Biochemist: The target is an antibiotic biosynthesis monooxygenase family protein from Algiphilus sp.: MTFPGPLPEGAIAVIFTSMRSADDDHGYEAMAERMLELVEAQHGYLGATSVRDPATRVGITVSYWVDESAARQWKQVAEHQLAQREGRRHWYEHYRVEVCRVVRQYDHTSSTLDD

The starting design is a minibinder of 94 residues: SKKAEKFYKEDMKEINAWYKKTIKLIDELYKKGKISKEEYDKNIKRADKLYELAVELAKAVFENPGDAEAIEMLFMMFILMDNLELTLKAELEN

Co-folded model of the target and the binder:
Amino acid sequence: MTFPGPLPEGAIAVIFTSMRSADDDHGYEAMAERMLELVEAQHGYLGATSVRDPATRVGITVSYWVDESAARQWKQVAEHQLAQREGRRHWYEHYRVEVCRVVRQYDHTSSTLDD
Amino acid sequence: SKKAEKFYKEDMKEINAWYKKTIKLIDELYKKGKISKEEYDKNIKRADKLYELAVELAKAVFENPGDAEAIEMLFMMFILMDNLELTLKAELEN
């Protein structure tokens, strides 16, 4: 697991929490790779962290985006898309999407120096 | 099911409308001399890749409506699509 590097103030976090059923192993690896290439080429993408618990099949993906004011309004884009899909929440009870602003970041890296 | 079909039709309508608007924006930027031929080609290629994958994911969600992985990927595709459209609109207004 790799954390994204330092985030600029006001970065946007998009949190996708889901549960995959045992029957949903549909081999999406190729599409996921294509999507990752498109995401990594996107100006304003800061990285993501994803974990999945094999016992409960709960997955959490957090992606981070720069929130530039005029040209790149990632908070507005993410909120718009969430609003467009809000009416689907009770039809897809296996996932949750949250759009957050990073108010404060703290990174305590264990130094290899003797401190 | 009827719910999955409704959502699929909505997603395809959004994807197709986004594509038409995005191609029009790219064409307008080029015609106005605001982007180079290289930038035009790069934007068209990216719009095509986003469209193709979004269509594939919309079908995957339709075929497997409870599949959280496909739903997550499709949601991400819509974020990328919106960002491109907004970026192009902002550039056209400059």

Where do they meet?

Structural biologist: The binder's helix 3 lies against target residues including Y28, M35, L38, V39, W74 and V77. Helix 2 covers the target's M31, R34 and L38, while acidic residues on helix 1 pair with its R85 and R88. All structures and binding effects here are predicted from computer models, not measured.

Biochemist: How would you characterise the impact of E69Q with F75E on the bound state?

Structural biologist: Both sit in helix 3, where E69 pairs with target R20 and touches Y28, and F75 rests on target Q81, L82 and V97. Predicted stability is about the same, so the start remains the running best. Q69 keeps only Y28, while E75 touches target W91 and forms a salt bridge with R85, perhaps offsetting the losses.

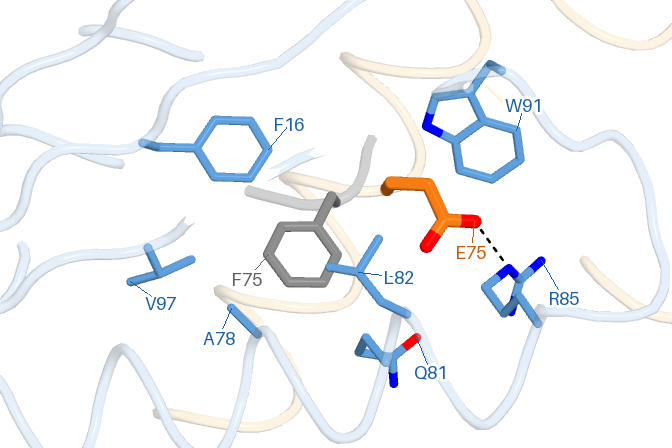
F75E near target Q81, R85 and W91, with the old side chain gray, the new one orange and target residues blue. The close-ups each come from a single predicted structure, whose polar contacts are dashed; the description keeps to bonds found in a majority of the models.

Biochemist: Were the binder to carry M76F and M77Q, how would it fare?

Structural biologist: Both helix 3 methionines touch target M35, and M76 also reaches V39 and W65. The design is predicted to be on par, and is set aside. F76 keeps only M35, and Q77 grazes M35 and L38. The aromatic ring may supply enough nonpolar surface to compensate.

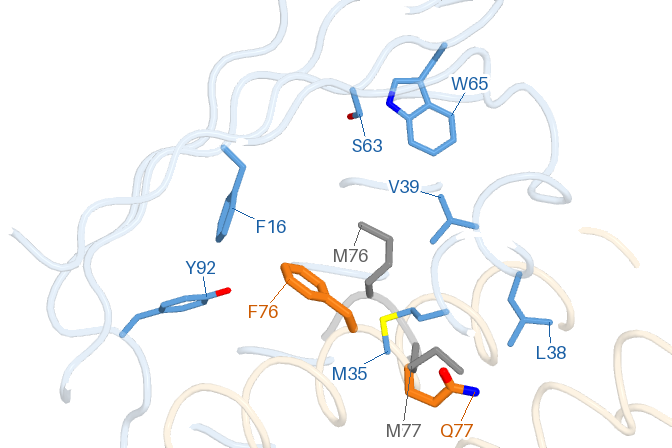
M76F and M77Q beside target M35, L38, V39 and W65.

Biochemist: If L80F were made, would you call the result stronger or weaker?

Structural biologist: L80, in helix 3, nestles among target L38, V39, Q42 and W74. Predicted binding is far weaker, so leucine stays. F80 retains only V39, suggesting that the rigid ring fits this patch poorly.

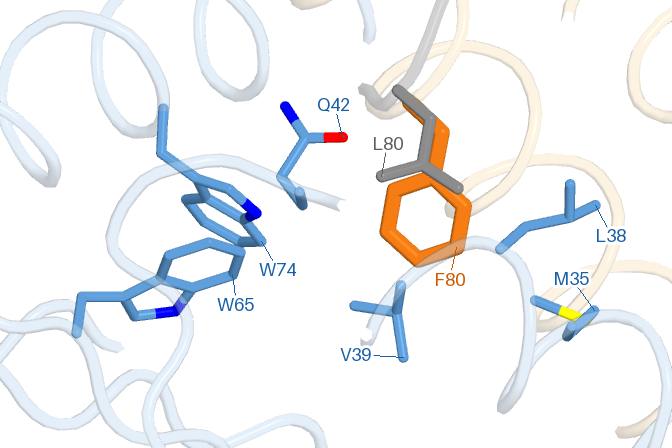
L80F among target L38, V39, Q42 and W74.

Biochemist: What does E69K do to the bound state?

Structural biologist: It removes the glutamate that pairs with target R20 and lies against Y28. The modelled complex is stabilised, and this becomes the running best. K69 lies against target G27 and hydrogen-bonds to its backbone. Lysine can donate to a carbonyl, and its charge may also suit the acidic target loop nearby.

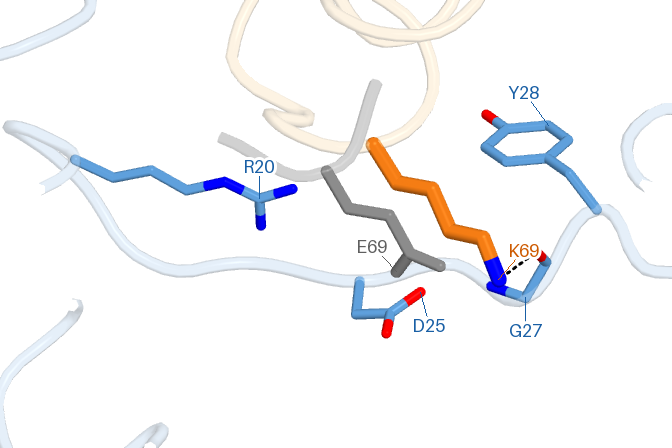
E69K with target R20, D25, G27 and Y28.

Biochemist: How would R46D with N83Q fare against that?

Structural biologist: R46, in helix 2, bonds to the backbone of target L38 and touches A41. N83, in helix 3, bonds to target Q73 and touches Q42 and V77. The prediction is far worse, and both mutations are dropped. Neither new residue holds a steady contact. Losing those hydrogen bonds probably hurts, though I can't divide the blame.

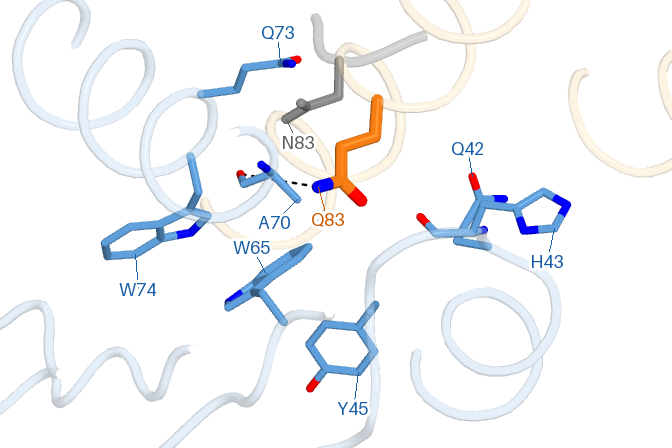
N83Q near target Q42, Q73 and W74.

Biochemist: Would L80I give a stronger or weaker binder?

Structural biologist: Here L80 contacts target L38, V39 and W74. The mutant is predicted to be weaker and isn't kept. I80 holds V39 and picks up Q42, but loses L38 and W74. Branching closer to the backbone may limit its reach in this design.

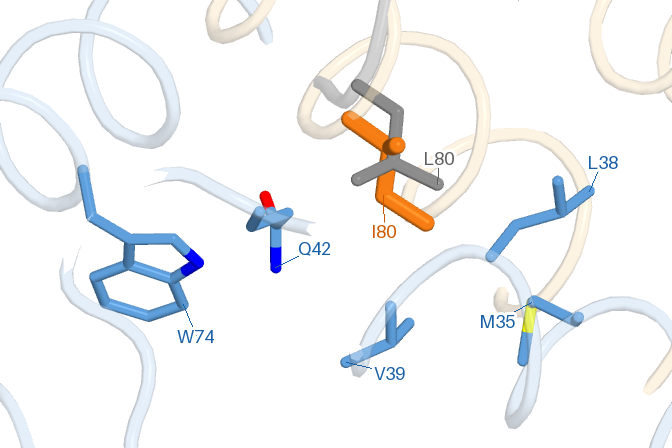
L80I against target L38, V39, Q42 and W74.

Biochemist: How does M77R affect the bound state?

Structural biologist: M77's only partner is target M35. The complex is predicted to be greatly destabilised, so methionine stays. R77 still touches M35, but binder M73 loses that residue and M76 loses target V39. A bulky, charged group probably disturbs the surrounding nonpolar packing.

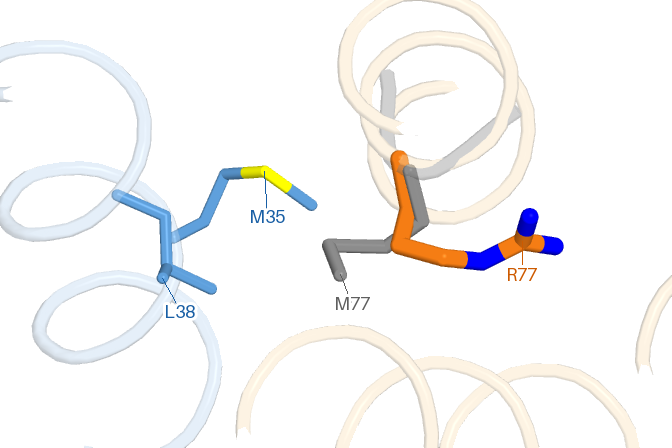
M77R beside target M35 and L38.

Biochemist: Were the binder to carry L80Q, how would it compare?

Structural biologist: That puts a polar side chain where leucine meets target L38, V39 and W74. It is expected to do worse, and is discarded. Q80 keeps L38 and V39 and bonds to the V39 backbone, but loses W74. The bond may not repay the cost of taking an amide out of water.

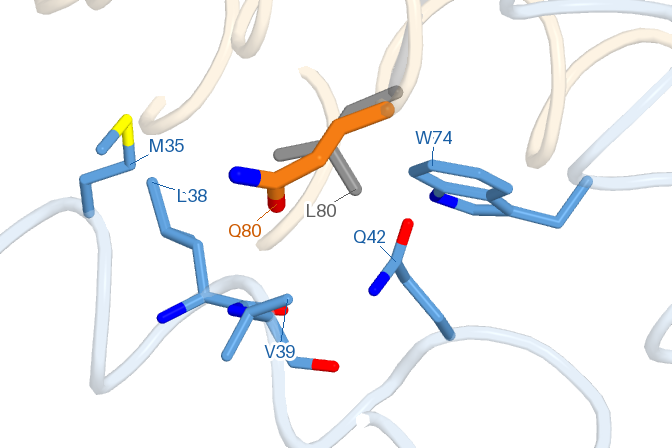
L80Q with target L38, V39 and W74.

Biochemist: Stronger or weaker with A68M?

Structural biologist: A68, at the start of helix 3, touches target R20. Predicted binding is comparable, so alanine remains. M68 additionally reaches target A22 and W91, but contacts made by a flexible side chain at the edge of the site may be worth little.

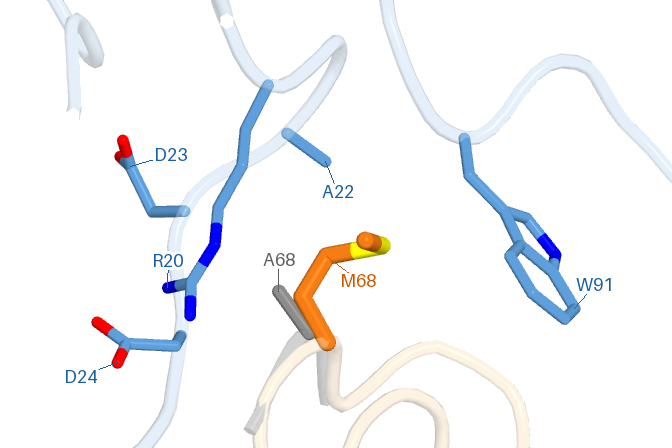
A68M near target R20, A22 and W91.

Biochemist: What is the impact of I79F on the complex?

Structural biologist: I79, in helix 3, sits against target W74, V77, A78 and Q81. The computed bound state is destabilised, and isoleucine stays. F79 keeps those partners and adds target V14, yet binder E72 loses a salt bridge to target R20 and R46 leaves target A41. The larger ring may shift how the binder sits.

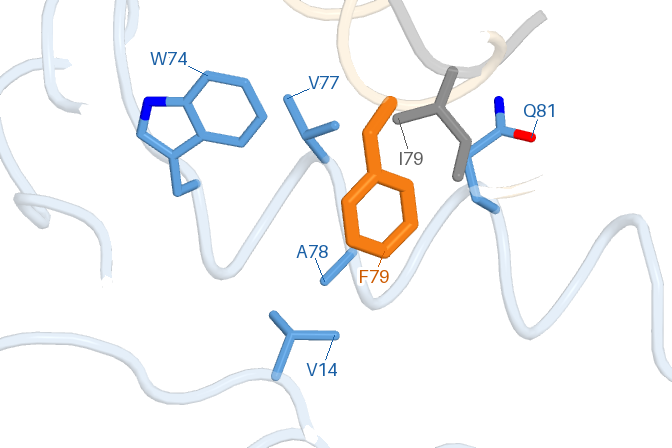
I79F among target V14, W74, V77, A78 and Q81.

Biochemist: How would D67S fare relative to the running best?

Structural biologist: D67, in the loop before helix 3, bonds to target H26 but lies near the like-charged D24. The prediction is better, so D67S joins E69K. S67 hydrogen-bonds to target D25, as do the backbones of binder A68 and K69. Removing the negative charge probably lets this acidic loop settle against the start of the helix, where free backbone NH groups suit a carboxylate.

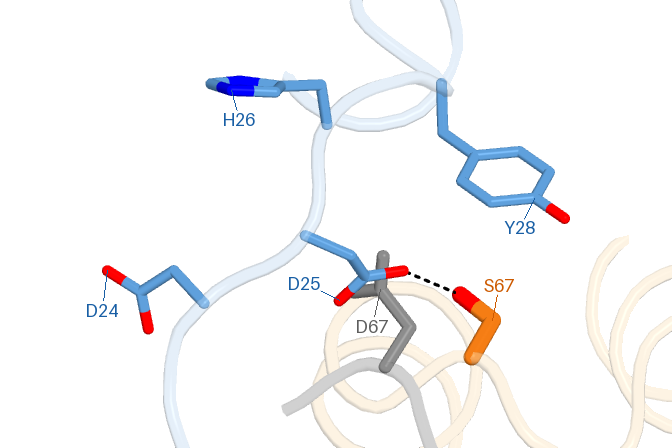
D67S beside target D24, D25, H26 and Y28.

Biochemist: If A60Q and L80F were made together, would binding be stronger or weaker?

Structural biologist: A60, in helix 2, touches target Y28, and L80 meets target L38, V39, Q42 and W74. Far weaker is the prediction, and neither is kept. Q60 adds target M31 and F80 adds M35, but binder K69 loses its hold on target G27. Phenylalanine is the natural suspect given its earlier showing, although this pair doesn't isolate it.

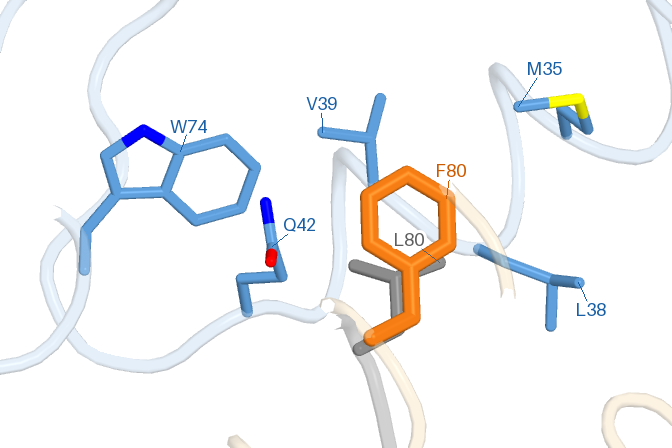
L80F with target M35, L38, V39, Q42 and W74.

Biochemist: How would you characterise the effect of M77A?

Structural biologist: It trims the side chain resting on target M35. The modelled bound state is about as stable, so the running best stands. A77 only brushes M35. Set beside the arginine result, this suggests the position contributes little but can still cause harm.

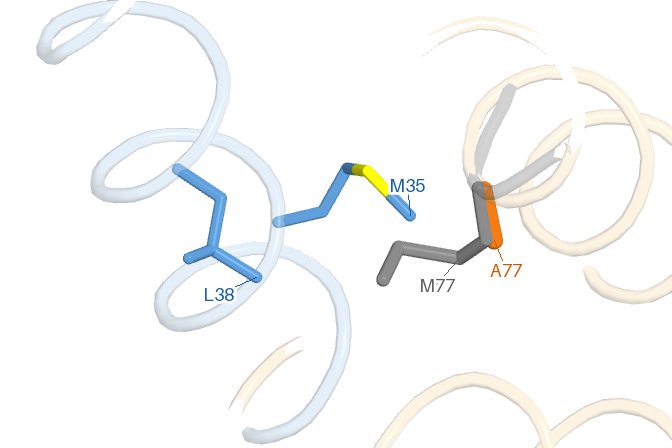
M77A next to target M35 and L38.

Biochemist: How would L80I fare now that the binder carries S67?

Structural biologist: Leucine here touches target L38, V39, Q42 and W74. The design is predicted to be on par, and leucine is retained. I80 again contacts just V39 and Q42. Its cost seems to depend on the rest of the design, and the contacts don't explain why.

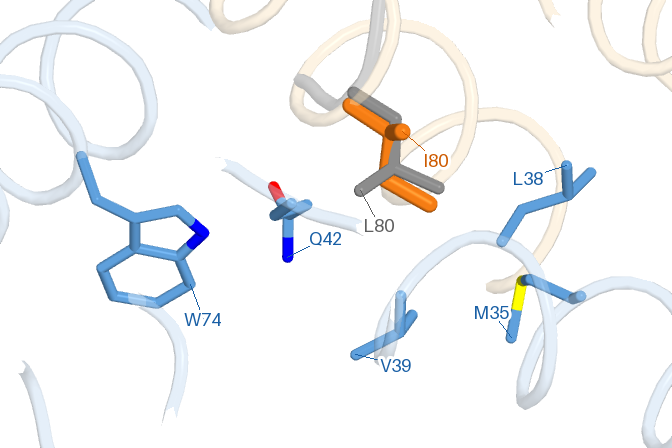
L80I among target L38, V39, Q42 and W74.

Biochemist: Would you call A60V with I71H stronger or weaker?

Structural biologist: A60 touches target Y28, and I71, in helix 3, lies against target R89 and W91. Predicted binding is stronger, and both mutations enter the running best. V60 spans target Y28 and M31, while H71 keeps isoleucine's partners. Binder E72 gains a salt bridge to target R52, and F75 reaches W91. Valine may fill a small gap, and histidine may suit its polar and aromatic neighbours, but neither can be credited alone.

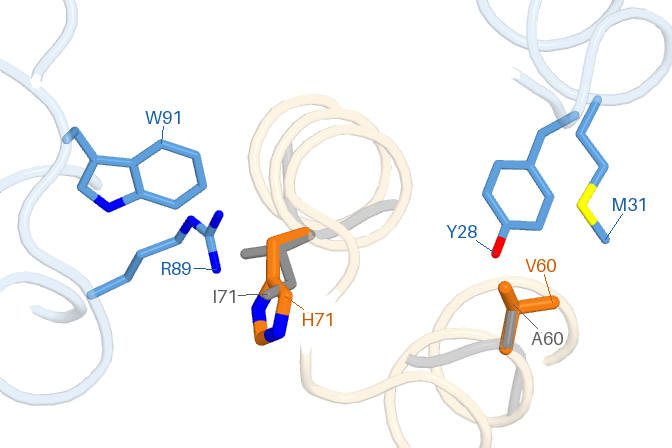
I71H and A60V with target Y28, M31, R89 and W91.

Biochemist: What do R46Y and E72G do to the bound state?

Structural biologist: R46 bonds to the target's L38 backbone and touches A41. E72, in helix 3, pairs with target R52 and touches W91. Predicted stability is essentially unaltered, so neither is adopted. Y46 preserves arginine's contacts, leans on L38 and bonds to target Q42, while G72 hardly reaches W91. Gains at one position could be masking losses at the other.

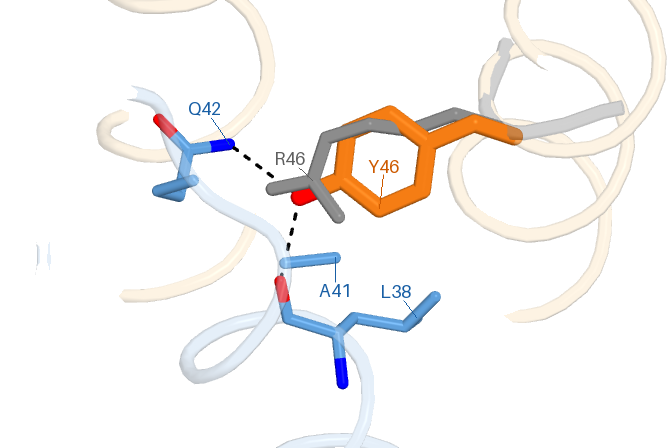
R46Y beside target L38, A41 and Q42.

Biochemist: And how would a binder with E72I alone compare?

Structural biologist: That again replaces the glutamate contacting target R52 and W91. It is expected to fare far worse, and glutamate stays. I72 touches target R20 and Y92 instead, and binder S67, A68 and K69 all lose their bonds to target D25. Since glycine was tolerated alongside R46Y, disruption of that loop contact may matter more than the missing salt bridge.

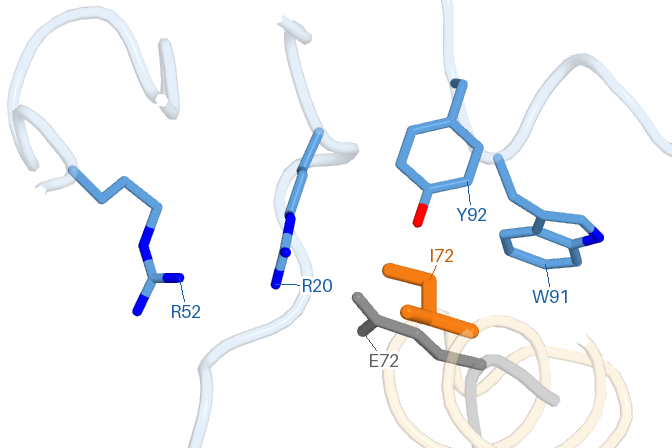
E72I near target R20, R52, W91 and Y92.

Biochemist: Would E91Y make it stronger or weaker?

Structural biologist: Binder E91, late in helix 3, has no lasting contact with the target. Predicted binding is comparable, and the mutation is left out. Y91 merely skims target H43, probably too lightly to matter.

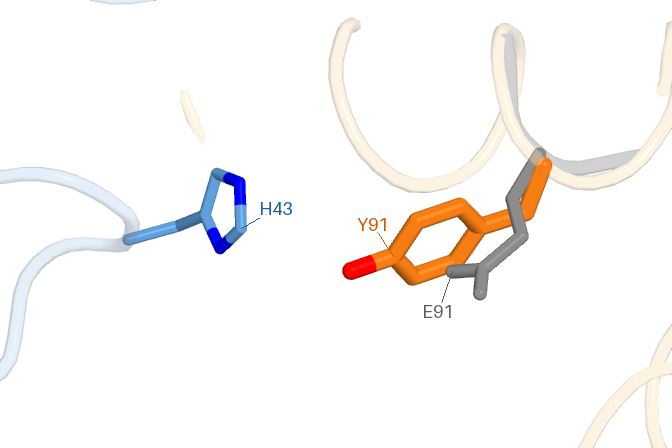
E91Y near target H43.

Biochemist: Which design is best overall?

Structural biologist: The one carrying A60V, D67S, E69K and I71H. It is predicted to bind far better than the start, with a confidently modelled interface. Its sequence is: SKKAEKFYKEDMKEINAWYKKTIKLIDELYKKGKISKEEYDKNIKRADKLYELAVELAKVVFENPGSAKAHEMLFMMFILMDNLELTLKAELEN

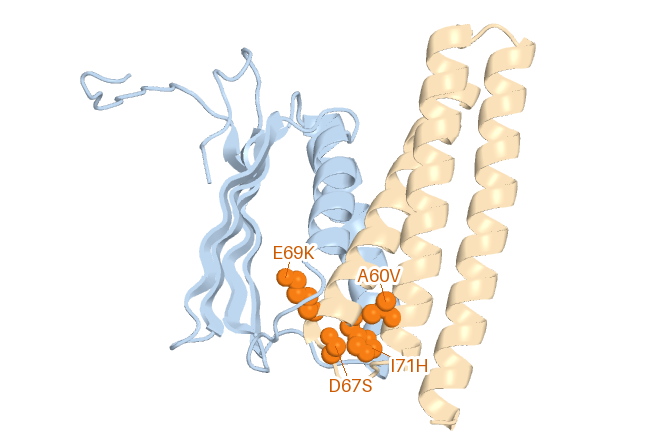
The final complex, with the target pale blue, the binder pale orange and side chains that differ from the start as orange spheres.

Biochemist: So what does this target want from a binder?

Structural biologist: The predictions favour a closely fitted nonpolar centre. Binder L53, L57, V60, M73 and M76 cover the target surface formed by Y28, M31, M35 and V39, while I79 meets target W74 and V77, and L80 meets L38 and V39. Nothing tried at position 80 beats leucine.

Around that centre, they favour a small, neutral hydrogen-bonding residue at binder position 67 for target D25, lysine at 69 for the target's G27 backbone, and histidine at 71 together with valine at 60. They also support keeping glutamate at 72, a long hydrogen-bond donor at 46 and asparagine at 83. Binder E10, D11 and E14 still pair with target R85 and R88, though no mutation tests them.

They argue against phenylalanine at 79 or 80, glutamine at 80, arginine at 77, isoleucine at 72, and R46D combined with N83Q. Extra contacts from a larger side chain seem to be of little use when they cost the binder its hold elsewhere.